# Designing a nanobody against an OmpR/PhoB-type domain

The target is an OmpR/PhoB-type domain-containing protein from Bacillota.

Target sequence: MDSNARTASIDGCELKLKNKEFELLLFLLRHPNQVFSREDLYEMIWGLESMGDNITVAVHINRLREKIEKDPSEPEYIQTVWGVGYRLRIV

Starting nanobody, numbered sequentially along the chain: QVQLQESGGGLVQAGGSLRLSCAVSGSTDNIYATGWYRQAPGKQREFVASILSNGTTDYRDSVKGRFTISRDNAKNTVYLQMNSLKPEDTAVYYCNAVELVVGEYFHLRRYWGQGTQVTVSS

A model of the two together, with the target as the first chain:
């Protein structure tokens, strides 16, 4: 059941972020420029006891990019550090 | 709204120094981060330095040790001290700021200054 979404304004554009999209973005905002592996992000957002996989993280990163990046294929906010994970470059 | 005004650019010989200023005005209570980007003609805009509201700084590798970002909270002004300048540092330097509000609603907005030219002659 996924009826919850948070209304957001990003660079003057209103959009809706689903709960896990918002939690992921907020986590990265609280730790800017720090690189987190898919496994770390899964643990932090979905919890240590969850039996999912880190594909869930990649899907959510892609959904965030589609909503907040001018060009999701060349992201300026949510960056991939190849071989390591993801980070938020906000400035 | 947030307004940014850069100053301090100019022409300097290689090896010299410049100090850029970015005055931040308007609704500044929720400024999470400020920083500097630069863009040379025909090139993509690139990150130079940032300072978070908690004082944490970050730098592009090629400027580490030569550039220092700092903030004067009383003046709402961010500085970029640029030492040991090289011709490769020639660019328009842009100040930017990030406003972040987290509460009943989520608000994230980036603001950009108009830029200040830095030219380093050999």
């Amino acid at each position: 059941m996924d009826s919850n979404a948070r209304t957001a304004s990003i660079d003057g554009c209103e959009l809706k972020l689903k709960n896990k999209e918002f939690e992921l973005l907020l986590f990265l905002l609280r730790h800017p420029n720090q690189v987190f592996s898919r496994e770390d992000l899964y643990e932090m957002i979905w919890g240590l006891e969850s039996m999912g996989d880190n594909i869930t993280v990649a899907v959510h990163i892609n959904r965030l990019r589609e909503k907040i990046e001018k060009d999701p294929s060349e992201p300026e906010y949510i960056q991939t550090v190849w071989g390591v994970g993801y980070r938020l470059r906000i400035v | 709204q947030v307004q940014l005004q850069e100053s301090g650019g100019g022409l300097v010989q290689a090896g010299g120094s410049l100090r850029l200023s970015c005055a931040v005005s308007g609704s500044t209570d929720n400024i999470y981060a400020t920083g500097w980007y630069r863009q040379a003609p025909g090139k993509q805009r690139e990150f130079v330095a940032s300072i978070l509201s908690n004082g944490t700084t970050d730098y592009r590798d090629s400027v580490k040790g030569r550039f220092t970002i700092s903030r004067d909270n009383a003046k709402n002004t961010v500085y970029l001290q640029m030492n040991s300048l090289k011709p490769e540092d020639t660019a328009v330097y842009y100040c930017n700021a990030v406003e972040l509000v987290v509460g009943e609603y989520f608000h994230l907005r980036r603001y950009w200054g108009q830029g200040t030219q830095v030219t380093v002659s050999s």

All structures and shifts in binding described here come from computation, not experiment.

## The binder's CDR3 and its surroundings

What happens when the starting design, the first reference, receives A33->T, G35->R and F106->L? Predicted affinity is far lower, and no reliable pose emerges. In the reference, binder A33 and G35 lie by target V91, while F106 rests against target A8, I10, F22, L25 and L29. Arginine may crowd V91, but the three effects cannot be separated.

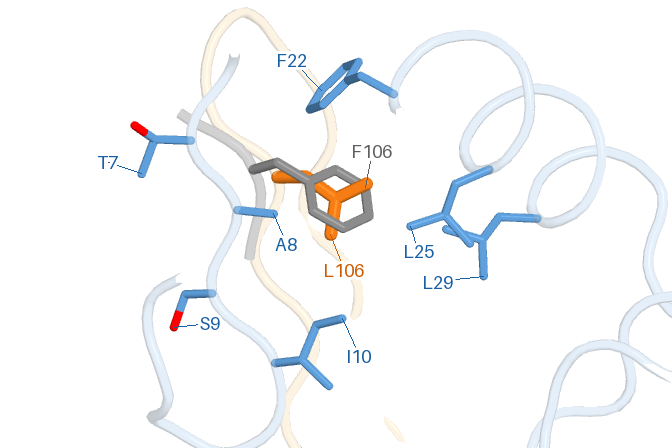
F106->L near target A8, I10, F22, L25 and L29, with the old side chain gray, the new one orange and target residues blue. Throughout, dashed lines are the polar contacts of just the one model drawn; a bond that most other predictions lack is treated as absent in the text.

How does CDR3 take V98->W, H107->Q and L108->M? The design is about level with the reference in silico and is not kept. W98 reaches target Y77, and Q107 leans on target S9. M108 retains the backbone hydrogen bonds to target S9 and D11 and adds target L29. Losses elsewhere may offset these gains.

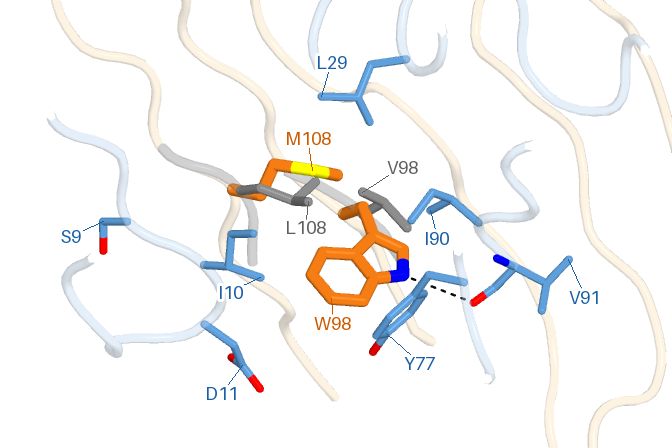
L108->M and V98->W among target S9, I10, D11, L29, Y77, I90 and V91.

What about L52->K, V98->F and L100->D? This design is far inferior by the score and has no dependable pose. Binder L52 normally meets target P32, V98 meets I90 and V91, and L100 meets L29. Introducing charges at two nonpolar contacts is a plausible cause.

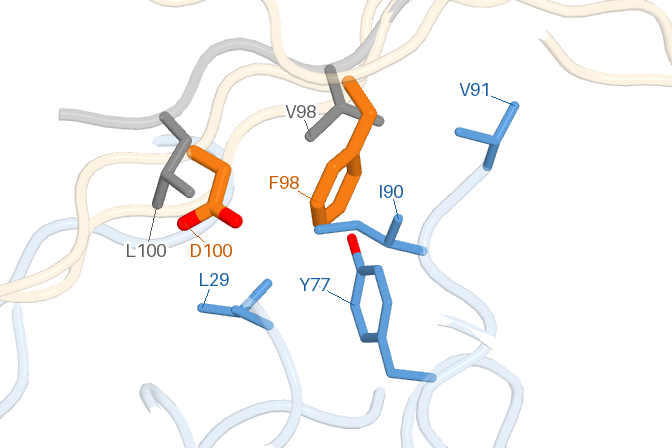
V98->F and L100->D laid onto the reference pose, near target L29, Y77, I90 and V91.

## The target's helix and neighboring strand

What does V102->S do alone? It underperforms in silico. Binder V102 touches L26 on the target's helix, whereas serine finds no lasting partner. A small polar side chain probably leaves that hydrophobic surface uncovered.

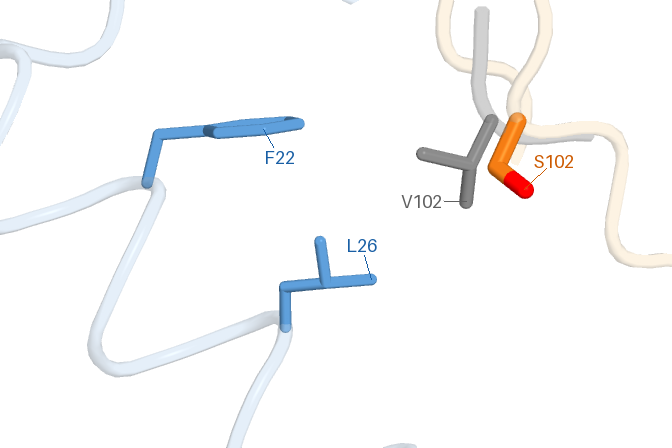
V102->S beside target F22 and L26.

And F106->I? Predicted affinity is higher, making this the new reference. Like phenylalanine, isoleucine contacts target A8, F22, L25 and L29, but it trades I10 for L26. Its backbone now hydrogen-bonds to target T7 as well as S9. Beta-branched residues favor extended backbones, which may help CDR3 pair with the target's strand.

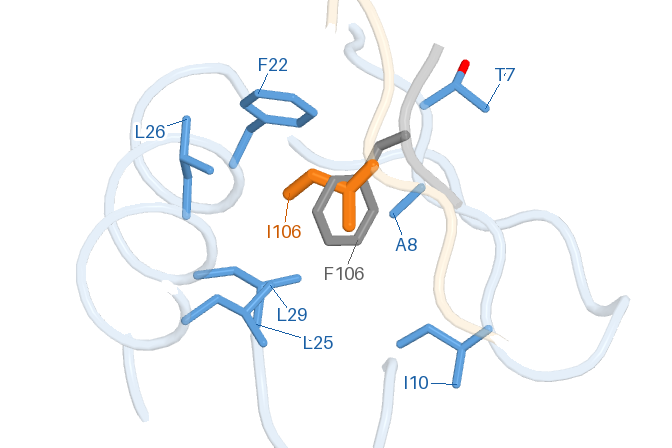
F106->I among target T7, A8, I10, F22, L25, L26 and L29.

How do D29->L, V102->L and E104->Y fare together? The design is superior by the score and becomes the reference. Binder L102 extends the contact from target L26 to L29 and R30. Y104 keeps a backbone hydrogen bond to target R6 and also lies against it, while binder position 29 has no stable contact before or after. Broader coverage may explain the gain, though no change is isolated.

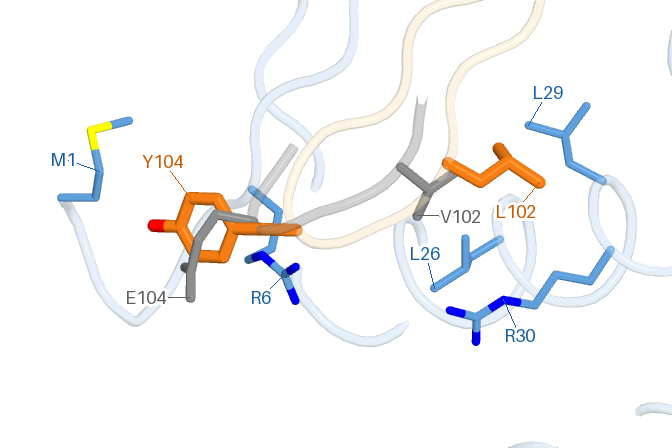
V102->L and E104->Y near target R6, L26, L29 and R30.

## The target's C-terminal end and nearby loops

What follows from S50->H, D58->F and Y104->V? The design underperforms badly in silico, without a trustworthy pose. In the reference, binder S50 sits against target V91, D58 forms a salt bridge with target R89, and Y104 covers target R6. Crowding, a missing charge and a smaller side chain could each contribute.

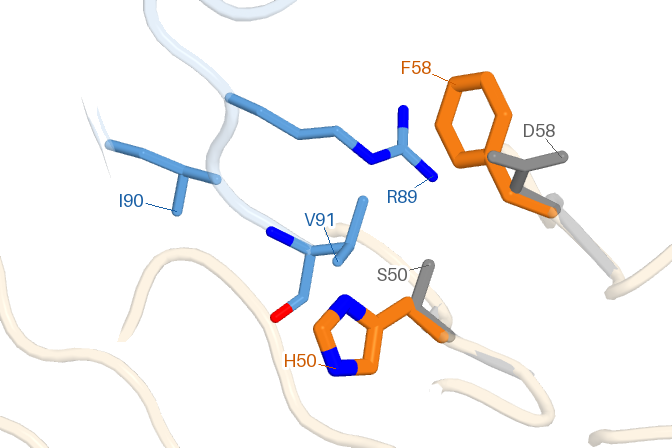
D58->F and S50->H laid onto the reference pose, near target R89, I90 and V91.

How do D58->N, L102->F and G103->A compare? Predicted affinity is lower. Neutral N58 touches target V91 but gives up the salt bridge to R89. F102 meets the same helix residues as leucine, and A103, like glycine, only grazes the target. The lost charge pair may matter, as may nonpolar contacts lost at binder V98, I106 and L108.

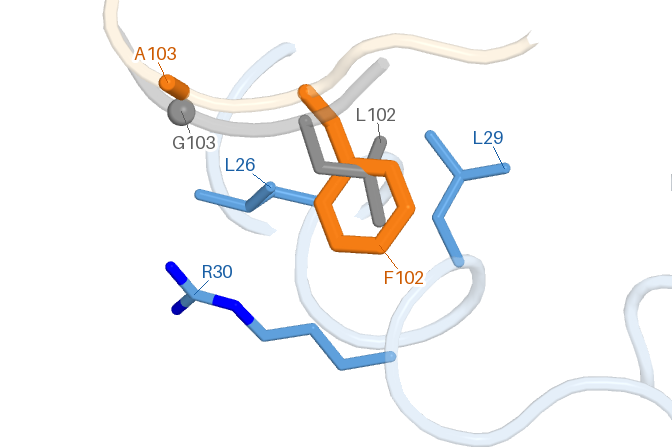
L102->F and G103->A beside target L26, L29 and R30.

What is the effect of Y32->S, D58->Y and R110->E? The result is far inferior by the score, with no convincing pose. Binder Y32 had touched target P32 and I90, and D58 had paired with target R89. R110 had formed salt bridges with target D11 and E76, so glutamate there probably meets repulsion, though the other changes may share responsibility.

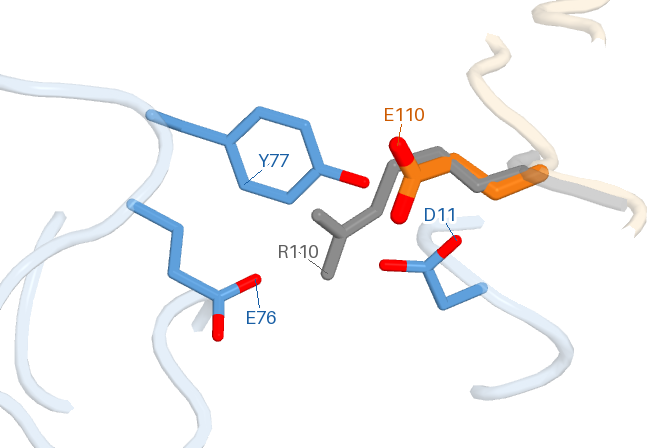
R110->E laid onto the reference pose, near target D11, E76 and Y77.

## Along the target's strand, from R6 toward D11

What does I106->M bring? It underperforms the reference in silico. Methionine still reaches target A8, F22, L25 and L26, but loses L29 and the backbone bond to T7. Binder R110 also loses its salt bridge to target E76. Shape, beyond hydrophobicity alone, seems to count at 106.

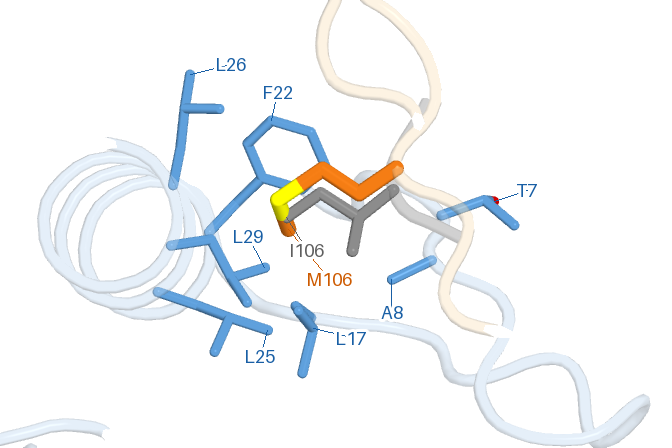
I106->M among target T7, A8, F22, L25, L26 and L29.

Where does R110->K leave things? Predicted affinity is essentially unchanged, and arginine stays. Lysine keeps the salt bridge to target E76 and the backbone bond to D11. It loses the D11 salt bridge and the hydrogen bond to target Y77, but gains one to the backbone of target V91. Either positive side chain appears to suit this acidic patch.

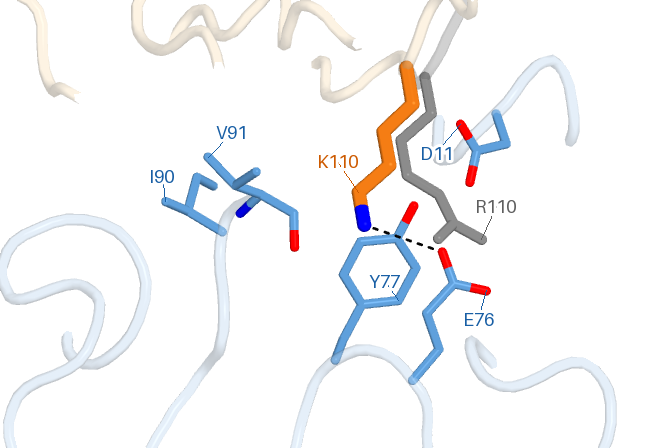
R110->K near target D11, E76, Y77 and V91.

What about L108->N? Predicted affinity is far lower, and the pose becomes uncertain. Binder L108 bonds through its backbone to target S9 and D11, with its side chain against target I10 and Y77. Methionine was tolerated here in an earlier combination, suggesting that asparagine is too polar or too short for this site.

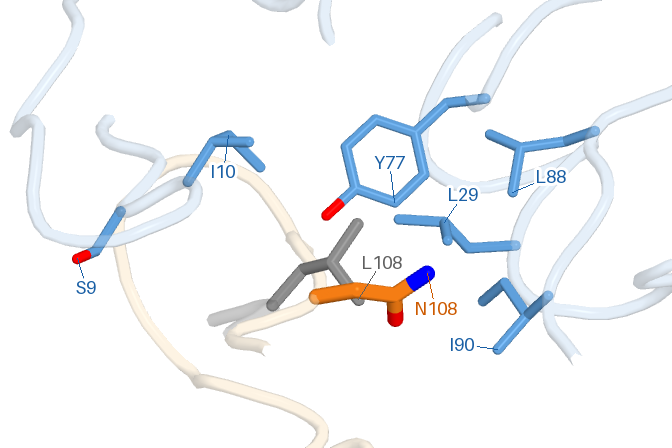
L108->N laid onto the reference pose, near target S9, I10, L29, Y77 and I90.

How does the loop respond to L102->Y, Y104->S and I106->Y? The design is far inferior by the score and yields no credible pose. Binder L102 and I106 had covered the target's helix, and Y104 its R6. Two bulky tyrosines with polar tips may fit the helix poorly, while serine offers R6 little surface.

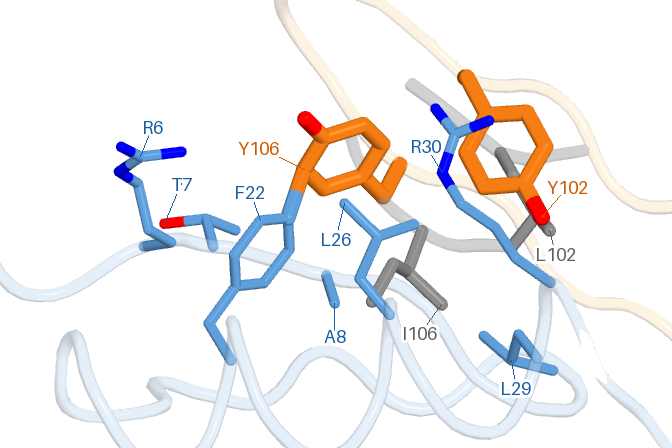
I106->Y and L102->Y near target A8, F22, L26, L29 and R30.

## Around target P32 and V91

What comes of Y32->R and V101->R? The design outperforms the reference in silico and replaces it. Neither arginine holds a lasting contact, and binder position 32 gives up target P32 and I90. Elsewhere, binder Y37 regains contact with target V91, including a hydrogen bond, and F47 meets target R89. Any benefit seems indirect, since contacts at the changed positions do not explain it.

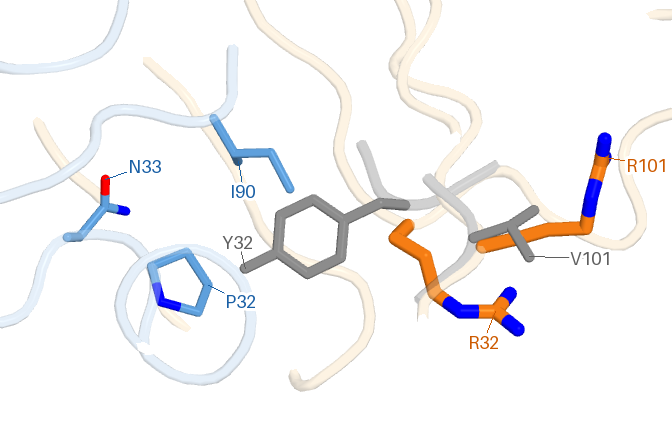
Y32->R and V101->R, with target P32, N33 and I90.

How do S50->L and R110->M perform? Predicted affinity is far lower, and the nanobody docks differently. Binder position 50 moves from target V91 to L26. M110 lies against target L29, Y77 and I90, without the salt bridges to D11 and E76. Lost charge or added bulk near V91 could drive the shift.

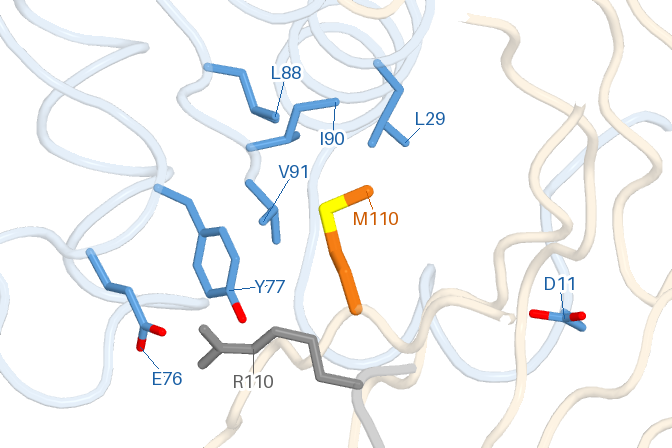
R110->M with target D11, L29, E76, Y77 and I90.

What do L52->R and R109->M change? The design is inferior by the score. Binder R52 still touches target P32, and M109 rests on target D11, which arginine only brushed. Binder D58, however, loses the salt bridge it makes with target R87 in the reference. The new positive charge at 52 may disturb that pair.

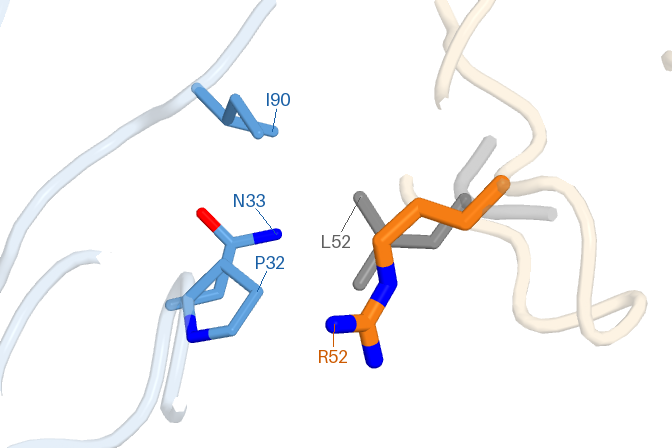
L52->R near target P32, N33 and I90.

## What the predictions favor

The best design carries D29->L, Y32->R, V101->R, V102->L, E104->Y and F106->I. It is far superior to the start by the score, with a confidently modelled interface.

Final sequence: QVQLQESGGGLVQAGGSLRLSCAVSGSTLNIRATGWYRQAPGKQREFVASILSNGTTDYRDSVKGRFTISRDNAKNTVYLQMNSLKPEDTAVYYCNAVELRLGYYIHLRRYWGQGTQVTVSS

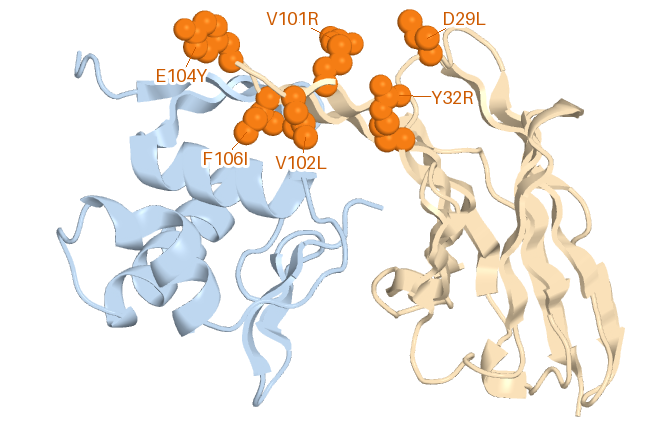
The final complex, with the target pale blue, the binder pale orange and side chains that differ from the start as orange spheres.

The predictions favor a CDR3 that pairs its backbone with target T7, S9 and D11 while covering the neighboring helix. Isoleucine does best among the residues tried at binder 106. Position 108 suits leucine or methionine, and 102 a nonpolar side chain such as leucine. Position 110 favors arginine or lysine facing target E76.

With less direct evidence, the models support nonpolar residues at binder 98 and 100 against target L29, I90 and V91, and tyrosine at 104 by target R6. They also support leucine at 52 on target P32, a small residue at 50 beside target V91, and aspartate at 58 near target R87 or R89.

The clearest changes to avoid are serine at binder 102, methionine at 106 and asparagine at 108. Removing the charge at 58 or 110, or adding bulk at 35 or 50, also accompanies lower predicted affinity, though only alongside other changes.